# Computed Edits to an Antibody Fv at the His15 Face of a Bacteroidota HMA Domain

His15 stands near the start of a helix on the target, an HMA domain-containing protein from Bacteroidota. Its ring can both hydrogen-bond and offer an aromatic surface. Small Ser13 and Ala14 lie just before it, positively charged Arg19 lies further along the helix, and negatively charged Glu36 sits on a nearby strand. HMA domains are small folds, many of which bind metal ions.

The binder was an antibody Fv. H: marks its heavy chain and L: its light chain; residues without a prefix belong to the target. Numbering runs sequentially along each chain shown, so it may differ from standard antibody schemes.

Target sequence: MKQMIINIPDMQSAHCQARVNNAVKEIDGVQIQNVEAGKIAISIASDNTKNEVVKAIEKAGYSVSSESSNNDSDCATGCCNN

Starting design: VH: QVQLQQSGAELVRPGTSVKISCKASGYTFRHIDIGWVKQRPGHGLEWIGDIEIGHDEANYNEKFKGKATLTADTSSSTAYMQLSSLTSEDSAVYFCATDISNKSYWGQGTTLTVSS VL: DIQMTQSSSSFSVSLGDRTTITCKASEDEWSWKAWFQQKPGNAPRLLISGSSKLHTGVPSRFSGSGSGKDYTLSITSLQTEDVATYYCQQFTEDFDTFGGGTKLEIK

Computed backbone of the complex, before any changes:
């Protein structure tokens, strides 16, 4: 099982958190570790399961932040000259 | 700091209506759910309903449908609860509360006394 | 309807003891859980959110745990200032509800 955090900025209230939790808990290969304002921590069986989780969150009416990718890969030491 | 400031105590006659206000400060109002809670003397906490500002929706405990009406004014960052057709059973302290970023903030309470 | 049942309405406990308050949700639907402390004349004070997250400023002798429908609030080394009524709360998609409350008293 692979651990990850998904950022969901418009999931702030307890009601929003419950809606997202309920949408995600039904997905095979997902184990929810924690839900708090703006983010959900999960364990997933595969990368395909991550795509299912993101789709379920968006279907519930919430936007996922895409910054789980490579913020540190854009500027290796010295690449910003400048 | 998040603060919820409620309107003052009310003494009213049976059969009338009252509107209690809850002004929020210190956070963006549209991210707030404002919940309303009733507590009669010597009794526990009873959820009345809440208003989800960002989704423009109110949710009610079935017991309070027809009794309570929840509204909000985003320009003044104020939530309101109107209680109608008041009886002595409505005499209680009423709290507003919010859940922001897994924190809960409560107003100071508004005492309502319904008396002839 | 969704209910939260607290197992006891009151406890009499000694200073310095450990005590545990339990709360059971009636529904299978996942909900957000919280624990509150209330003293007479005051608004409730948040102690625990998300079943186990200690709220800022709450002494570490308070802790929360739970899974499924069963949730607990534990107080170690009970102090006089802990005399209060304790409530569990749950937040579902569209509803909130409170347990009936548990009053802690000093024996």
């Amino acid at each position: 099982m692979k651990q990850m955090i998904i950022n969901i900025p418009d999931m702030q209230s307890a009601h929003c958190q419950a809606r997202v939790n309920n949408a995600v808990k039904e997905i095979d290969g997902v184990q929810i570790q924690n839900v708090e304002a703006g983010k959900i921590a999960i364990s997933i069986a595969s990368d395909n399961t991550k795509n299912e989780v993101v789709k379920a969150i968006e279907k519930a009416g919430y936007s996922v932040s895409s910054e789980s990718s490579n913020n540190d890969s854009d500027c290796a030491t010295g690449c910003c000259n400048n | 700091q998040v603060q919820l400031q409620q309107s003052g105590a009310e003494l009213v006659r049976p059969g009338t209506s009252v509107k209690i206000s809850c002004k929020a400060s210190g956070y963006t109002f549209r991210h707030i759910d404002i919940g309303w809670v009733k507590q009669r003397p010597g009794h526990g906490l009873e959820w009345i309903g809440d208003i989800e500002i960002g989704h423009d929706e109110a949710n009610y405990n079935e017991k309070f449908k027809g009794k309570a009406t929840l509204t909000a004014d985003t320009s003044s960052s104020t939530a309101y609860m109107q209680l109608s057709s008041l009886t002595s059973e409505d005499s209680a302290v009423y709290f507003c509360a919010t859940d922001i970023s897994n924190k809960s903030y409560w107003g100071q309470g508004t005492t309502l006394t319904v008396s002839s | 309807d969704i209910q939260m049942t607290q197992s006891s309405s009151s406890f009499s406990v000694s200073l310095g003891d450990r005590t545990t308050i339990t709360c059971k949700a009636s529904e299978d639907e996942w909900s957000w859980k919280a624990w509150f402390q209330q003293k007479p004349g005051n608004a409730p004070r948040l102690l625990i959110s998300g079943s186990s997250k200690l709220h800022t400023g709450v002494p570490s002798r308070f802790s929360g745990s739970g899974s499924g429908k069963d949730y607990t609030l534990s107080i170690t080394s009970l102090q006089t200032e802990d005399v209060a009524t304790y409530y569990c709360q749950q937040f579902t998609e569209d509803f909130d509800t409170f347990g009936g409350g548990t009053k802690l008293e000093i024996k």

Nothing here was measured at the bench: structures and outcomes alike came from a structure prediction model, and whether any design binds is unknown. For the starting design, the model gave no binding arrangement reliable enough to read contacts from. Each step below was compared with the incumbent, the best design up to that point.

## 1. H:Glu52Arg + H:Ile100Tyr + L:Trp32Phe + L:Lys53Arg

For the H:Glu52Arg + H:Ile100Tyr + L:Trp32Phe + L:Lys53Arg variant, the strength of binding was predicted to grow plainly, and all four edits were carried forward. The old contacts were unknown. In the new model, H:Tyr100 in CDR-H3 lay against Gln12, and L:Phe32 in CDR-L1 covered Ala14 and Gln17. In CDR-H2, H:Arg52 hydrogen-bonded to Tyr62 but sat near the like-charged Arg19. L:Arg53 in CDR-L2 only grazed Asn34, Val35 and Glu36. The two aromatic rings probably suited this surface, though no single edit could be credited.

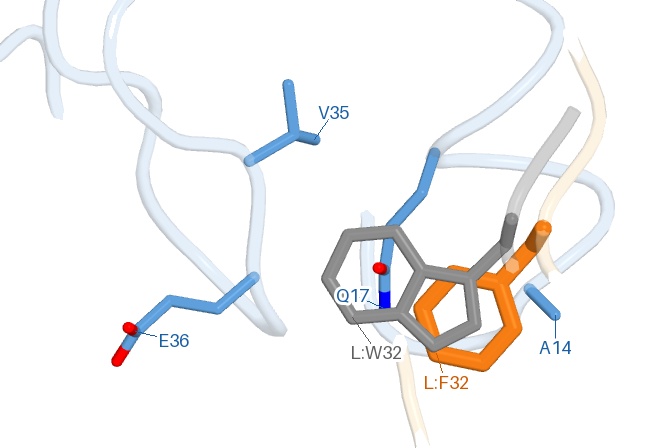
Close-up of L:Trp32Phe, with the old side chain in gray, the new one in orange and target residues Ala14, Gln17, Val35 and Glu36 in blue. These views use one predicted model apiece and draw its polar contacts as dashes; the description keeps to bonds found in a majority of the models.

## 2. H:Phe29Asn + H:Tyr100Thr + H:Asn102Ile

By the model's reckoning, the H:Phe29Asn + H:Tyr100Thr + H:Asn102Ile variant was a far weaker binder than the incumbent, which stayed in place. In the incumbent, H:Phe29 (CDR-H1) and H:Tyr100 both lay against Gln12. H:Asn102 in CDR-H3 hydrogen-bonded to Glu36 and to the backbone of Ala37, and also rested on Ala37. The variant had no dependable placement, so its own contacts could not be read. A likely reason is the loss of two aromatic surfaces and of a polar side chain, as isoleucine cannot hydrogen-bond through its side chain.

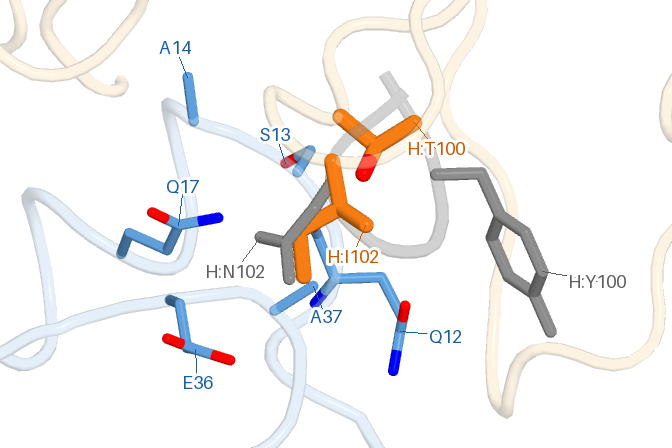
H:Asn102Ile and H:Tyr100Thr, with the variant laid onto the earlier design's pose, near Gln12, Ser13, Ala14, Gln17, Glu36 and Ala37.

## 3. H:Phe29Thr + H:Asp50Leu + H:Asp99Lys + L:Phe91Leu

Binding with H:Phe29Thr + H:Asp50Leu + H:Asp99Lys + L:Phe91Leu was predicted to worsen, and the incumbent was kept. There, H:Phe29 covered Gln12, while H:Asp50 in CDR-H2 touched His15 and hydrogen-bonded to it. H:Asp99 in CDR-H3 made only faint contact with Gln12, Ser13 and Ala14, and L:Phe91 in CDR-L3 rested on Ala14. The model did not place the variant reliably. Leucine at H:50 could not have kept the side-chain hydrogen bond to His15, which may have contributed, but the four effects were not separated.

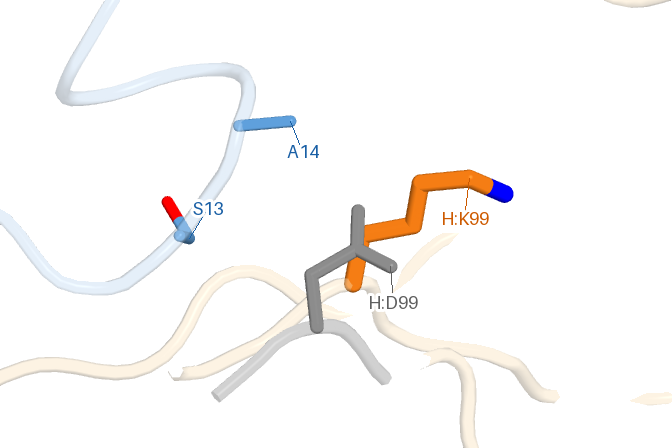
Close-up of H:Asp99Lys, with target residues Ser13 and Ala14.

## 4. L:Thr92Gln

Tagged L:Thr92Gln, the binder was now predicted to bind the target less readily, and the incumbent stood. This was a single edit, in CDR-L3. The backbone of L:Thr92 had hydrogen-bonded to His15, a contact that does not directly depend on the side chain. No trustworthy arrangement emerged for the glutamine version, so the contacts did not explain the drop.

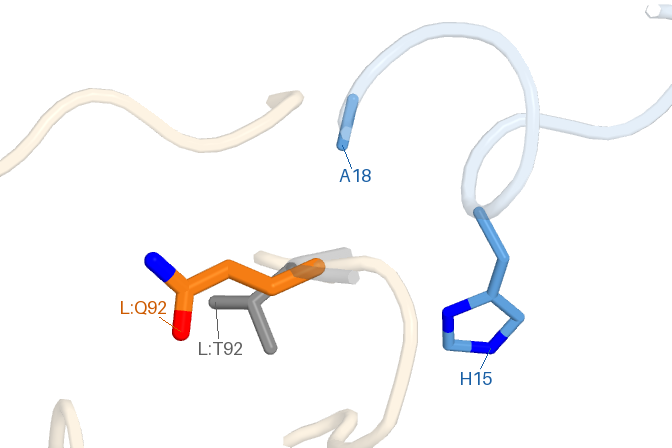
L:Thr92Gln, with the variant laid onto the earlier design's pose, near His15 and Ala18.

## 5. H:Phe29Tyr + H:Asp33Ser + H:Asp99Glu + L:Asp96Asn

For the H:Phe29Tyr + H:Asp33Ser + H:Asp99Glu + L:Asp96Asn variant, the strength of binding was predicted to shrink greatly, leaving the incumbent unchanged. In it, H:Asp33 (CDR-H1) touched Ser13 and hydrogen-bonded to it, and L:Asp96 (CDR-L3) hydrogen-bonded to His15. H:Phe29 covered Gln12, and H:Asp99 skimmed Gln12, Ser13 and Ala14. The variant's contacts remained uncertain. Two of the edits removed negative charge beside Ser13 and His15, a possible reason, though the edits were not tested apart.

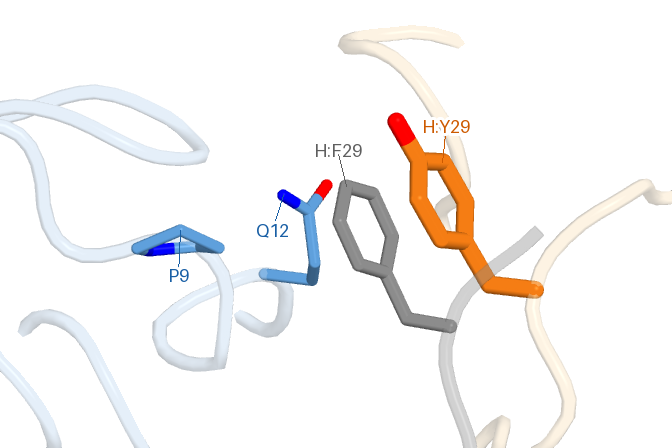
H:Phe29Tyr, with the variant laid onto the earlier design's pose, near Pro9 and Gln12.

## 6. H:Phe29Leu + H:Ser101Phe + L:Phe91Trp + L:Glu93Met

By the model's reckoning, the H:Phe29Leu + H:Ser101Phe + L:Phe91Trp + L:Glu93Met variant was a far weaker binder than the incumbent, which was retained. L:Glu93 in CDR-L3 had been a hub: its backbone hydrogen-bonded to His15 and Arg19, while its side chain hydrogen-bonded to Asn22 and lay along Ala18, Arg19 and Asn22. H:Phe29 met Gln12, L:Phe91 met Ala14, and the backbone of H:Ser101 in CDR-H3 hydrogen-bonded to Gln12. The variant could not be placed with confidence. Methionine offered neither charge nor a hydrogen bond near Arg19 and Asn22, which may account for part of the loss.

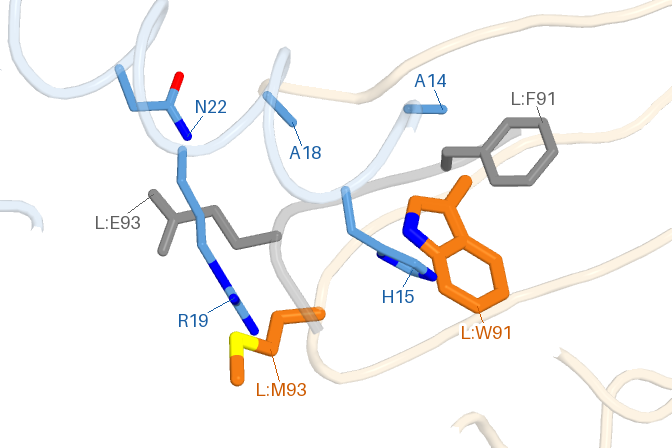
L:Glu93Met and L:Phe91Trp, with the variant laid onto the earlier design's pose, near Ala14, His15, Ala18, Arg19 and Asn22.

## 7. H:Asp33Glu + H:Asp50Ser + H:Ser101Asp + L:Phe32Tyr

Binding with H:Asp33Glu + H:Asp50Ser + H:Ser101Asp + L:Phe32Tyr was predicted to hold at about the same level, and the incumbent was not replaced. H:Glu33 kept the hydrogen bond to Ser13, reached His15 and formed a salt bridge with Arg19. H:Ser50, however, merely brushed His15, where H:Asp50 had hydrogen-bonded. L:Tyr32 still covered Gln17 but no longer Ala14, and the backbone bond from H:101 to Gln12 persisted. Gains at one position may have offset losses at others.

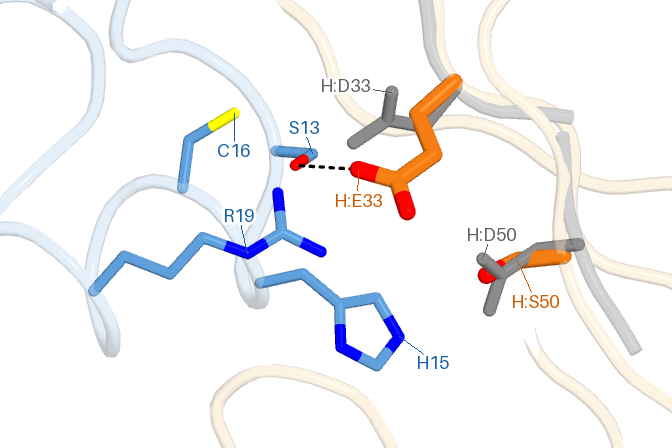
Close-up of H:Asp33Glu and H:Asp50Ser, with target residues Ser13, His15, Cys16 and Arg19.

## 8. H:Phe29Tyr + H:Asn102Ser + L:Asp94Tyr

Tagged H:Phe29Tyr + H:Asn102Ser + L:Asp94Tyr, the binder was now predicted to bind the target less readily, so the incumbent remained. Its H:Phe29 lay on Gln12, its H:Asn102 hydrogen-bonded to Glu36 and the backbone of Ala37, and its L:Asp94 in CDR-L3 came only lightly near His15 and Arg19. The model left the variant's position unresolved. Serine is polar but shorter than asparagine, so it may have reached Glu36 and Ala37 less well; the other two edits could equally have mattered.

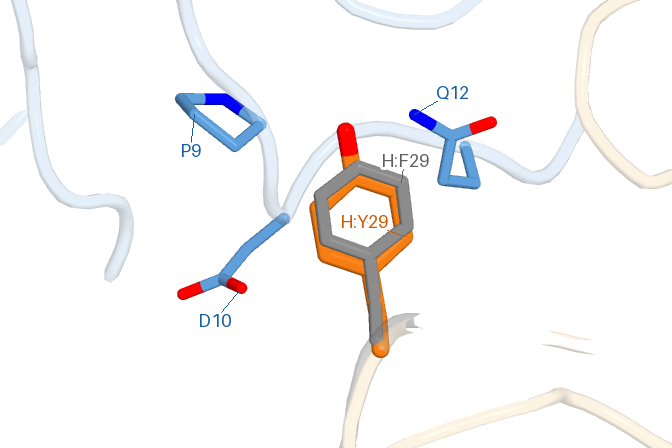
H:Phe29Tyr, with the variant laid onto the earlier design's pose, near Pro9, Asp10 and Gln12.

## 9. L:Glu93Tyr

For the L:Glu93Tyr variant, the strength of binding was predicted to shrink greatly, and the incumbent was kept. Here the hub in CDR-L3 was changed alone. Glutamate had touched Ala18, Arg19 and Asn22 and hydrogen-bonded to Asn22, with further backbone bonds to His15 and Arg19. Tyrosine's contacts could not be established. Its bulkier, uncharged side chain probably suited the space beside Arg19 less well.

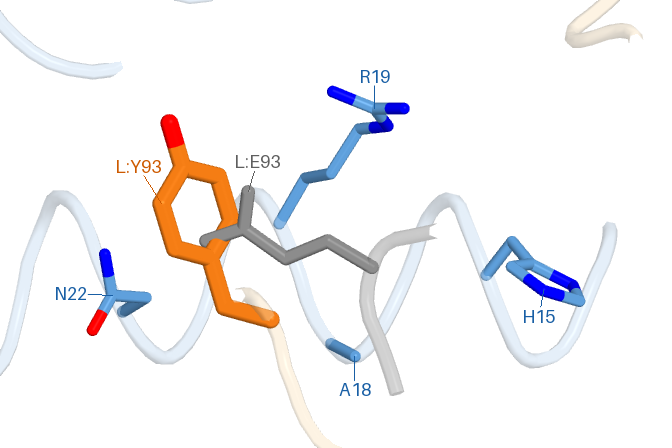
Close-up of L:Glu93Tyr, with target residues His15, Ala18, Arg19 and Asn22.

## 10. L:Asp96Thr

By the model's reckoning, the L:Asp96Thr variant was a far weaker binder than the incumbent, which held its place. L:Asp96, at the far end of CDR-L3, had hydrogen-bonded to His15 through its side chain. Threonine can also hydrogen-bond, but it carries no charge, and the loss of charge beside His15 was one possible cause. With no firm placement for the variant, that stayed a guess.

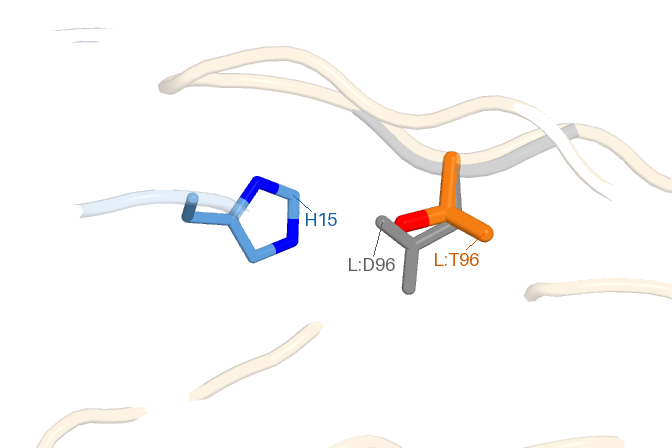
L:Asp96Thr, with the variant laid onto the earlier design's pose, near His15.

## 11. H:Phe29Tyr + H:Asp33Thr + H:Arg52Met + H:Asn102Asp

Binding with H:Phe29Tyr + H:Asp33Thr + H:Arg52Met + H:Asn102Asp was predicted to worsen greatly, and none of these edits was carried forward. The incumbent had H:Phe29 on Gln12, H:Asp33 bonded to Ser13, H:Arg52 bonded to Tyr62 although close to Arg19, and H:Asn102 bonded to Glu36 and the backbone of Ala37. The variant's arrangement was too uncertain to interpret. An aspartate at H:102 would put negative charge near Glu36, a plausible penalty, but the edits came together.

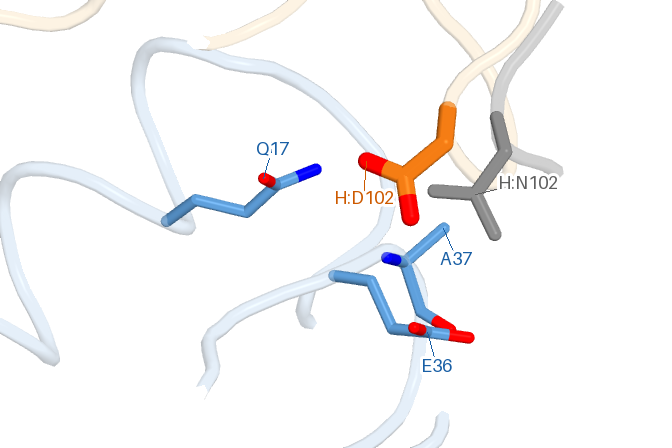
H:Asn102Asp, with the variant laid onto the earlier design's pose, near Gln17, Glu36 and Ala37.

## 12. H:Asp33Glu + H:Ser101Asp + L:Thr92Gln

Tagged H:Asp33Glu + H:Ser101Asp + L:Thr92Gln, the binder was now predicted to bind the target plainly more readily, and all three edits entered the incumbent. H:Glu33 kept its hydrogen bond to Ser13 and extended its contact to His15. The backbones of H:Asp101 and L:Gln92 preserved their bonds to Gln12 and His15. The longer acidic side chain at H:33 may have helped, but the trio was not separated, and L:Thr92Gln alone had been predicted to weaken binding in step 4.

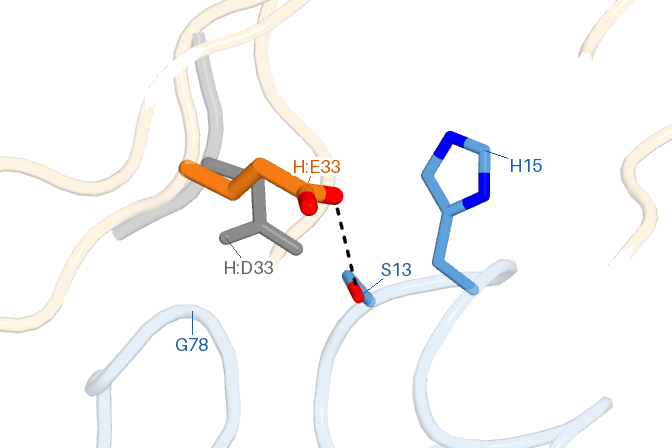
Close-up of H:Asp33Glu, with the old binder laid onto the new pose, near Ser13, His15 and Gly78.

## 13. H:Ser104Ala

For the H:Ser104Ala variant, the strength of binding was predicted to grow plainly, and the edit was carried forward. Position 104, late in CDR-H3, had no steady target contact before or after. Elsewhere in the same loop, H:Asp99 now rested on Ser13 and hydrogen-bonded to the backbone of Ala14. The smaller, less polar alanine may have acted indirectly, through the loop, rather than by touching the target.

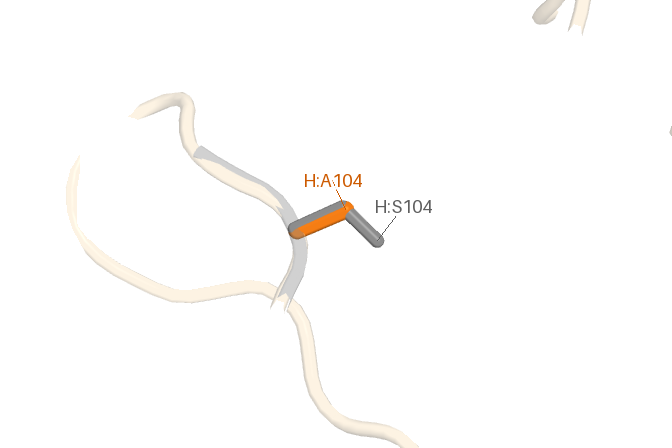
Close-up of H:Ser104Ala, with no target residue close enough to be drawn.

## 14. H:Ile53Phe

By the model's reckoning, the H:Ile53Phe variant was a plainly stronger binder than the incumbent and replaced it. Neither isoleucine nor phenylalanine at this CDR-H2 position made a steady contact with the target. The contacts therefore gave no explanation for the gain.

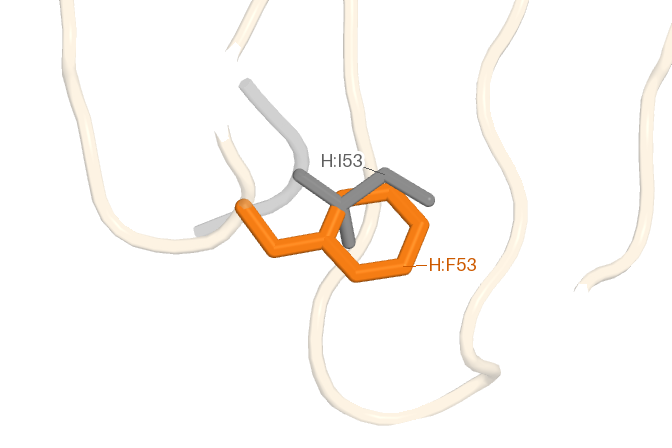
Close-up of H:Ile53Phe, with no target residue close enough to be drawn.

## 15. L:Asp96Ser

Binding with L:Asp96Ser was predicted to improve plainly, and the edit was carried forward. L:Asp96 had touched His15 and hydrogen-bonded to it; L:Ser96 only glanced against it. L:Glu93 also gave up its packing against Asn22. The contacts thus became fewer while the prediction rose, and they did not explain the result.

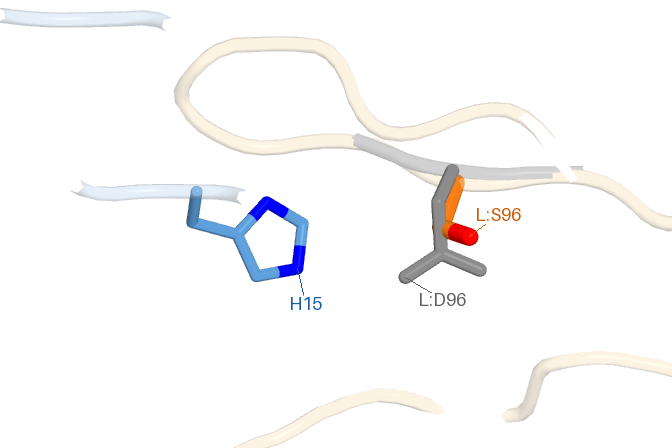
Close-up of L:Asp96Ser, with target residue His15.

## 16. H:Glu33Tyr + H:Asn102Asp + L:Trp30Gln + L:Asp94Glu

Tagged H:Glu33Tyr + H:Asn102Asp + L:Trp30Gln + L:Asp94Glu, the binder was now predicted to bind the target far less readily, and the incumbent stayed. H:Tyr33 covered Ser13, His15 and Cys16 and hydrogen-bonded to Arg19, but lost the bond to Ser13. H:Asp102 still met Ala37, yet gave up both hydrogen bonds and lay near the like-charged Glu36. In CDR-L1, L:Trp30 had covered Ala18 and Asn21; L:Gln30 only grazed Asn21. L:Glu94 lost the salt bridge that L:Asp94 had made with Arg19. The whole binder shifted, bringing H:His31 onto Asp10 and Cys16 and L:Arg53 into a hydrogen bond with Asn34, while L:Phe32 left Gln17. Repulsion between H:Asp102 and Glu36 may have contributed.

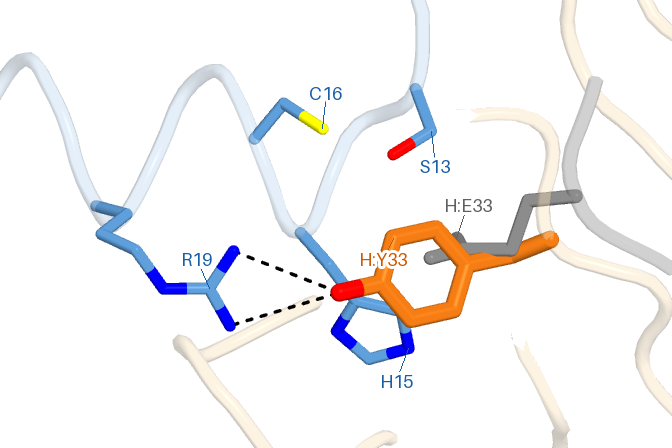
Close-up of H:Glu33Tyr, with target residues Ser13, His15, Cys16 and Arg19.

## 17. H:Asp99Ser + H:Asn102Ile + L:Phe91Met + L:Glu93Asn

For the H:Asp99Ser + H:Asn102Ile + L:Phe91Met + L:Glu93Asn variant, the strength of binding was predicted to shrink greatly, and the incumbent was unchanged. It had H:Asp99 on Ser13 and bonded to the backbone of Ala14, H:Asn102 bonded to Glu36 and the backbone of Ala37, L:Phe91 over Ala14 and His15, and L:Glu93 linked to His15, Arg19 and Asn22. The variant's contacts could not be read. Four contact positions changed at once, including both acidic ones, so the loss could not be assigned to any one.

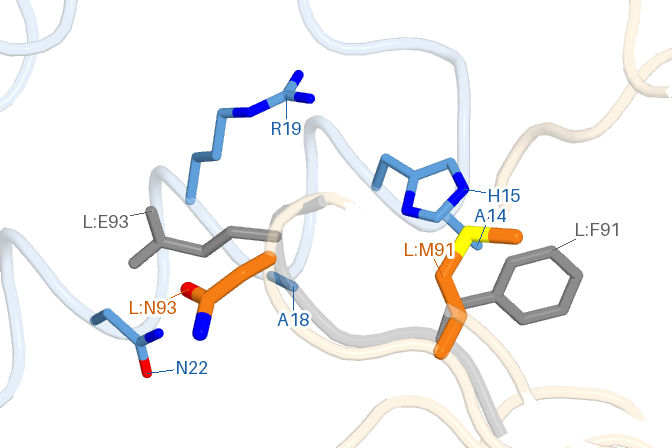
L:Glu93Asn and L:Phe91Met, with the variant laid onto the earlier design's pose, near Ala14, His15, Ala18, Arg19 and Asn22.

## The best design and what this target wants

The incumbent from step 15 was the best design overall, predicted to bind far better than the starting design.

Final design: VH: QVQLQQSGAELVRPGTSVKISCKASGYTFRHIEIGWVKQRPGHGLEWIGDIRFGHDEANYNEKFKGKATLTADTSSSTAYMQLSSLTSEDSAVYFCATDYDNKAYWGQGTTLTVSS VL: DIQMTQSSSSFSVSLGDRTTITCKASEDEWSFKAWFQQKPGNAPRLLISGSSRLHTGVPSRFSGSGSGKDYTLSITSLQTEDVATYYCQQFQEDFSTFGGGTKLEIK

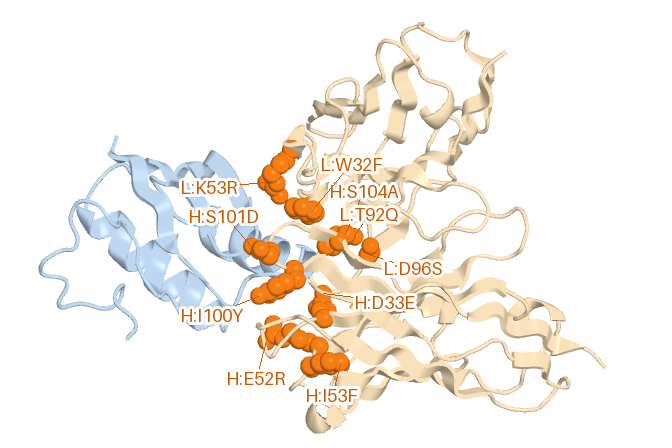
The whole final complex, with the target in pale blue, the binder in pale orange and the side chains that differ from the start as orange spheres.

The predictions favor a binder that surrounds His15 with aromatic and acidic side chains. The clearest single position is L:93: glutamate there serves His15, Arg19 and Asn22, and tyrosine alone was predicted to cost much. Methionine and asparagine appeared only in groups that also fell.

Aromatic residues are favored at H:29 and H:100 against Gln12, at L:32 and L:91 over Ala14, and at L:30 beside Ala18 and Asn21. Phenylalanine is the safer choice at H:29, since every group that replaced it, even with tyrosine, fell; no test isolated it. At H:33, an acid that bonds to Ser13 is favored, with glutamate reaching His15 as well. Aspartate suits H:99 near Ser13 and Ala14, H:50 near His15, and L:94 near Arg19, though these too were only tested in groups.

At H:102, asparagine bonds to both Glu36 and the backbone of Ala37. Isoleucine, serine and aspartate there all came in losing groups, and an acid beside Glu36 is best avoided.

Two cautions remain. Serine at L:96 and glutamine at L:92 joined the best design, yet threonine at L:96 and glutamine at L:92 were each predicted to weaken an earlier one, so the surrounding sequence may matter. And the gains at H:53 and H:104 came without direct target contact, so positions behind the interface also deserve testing.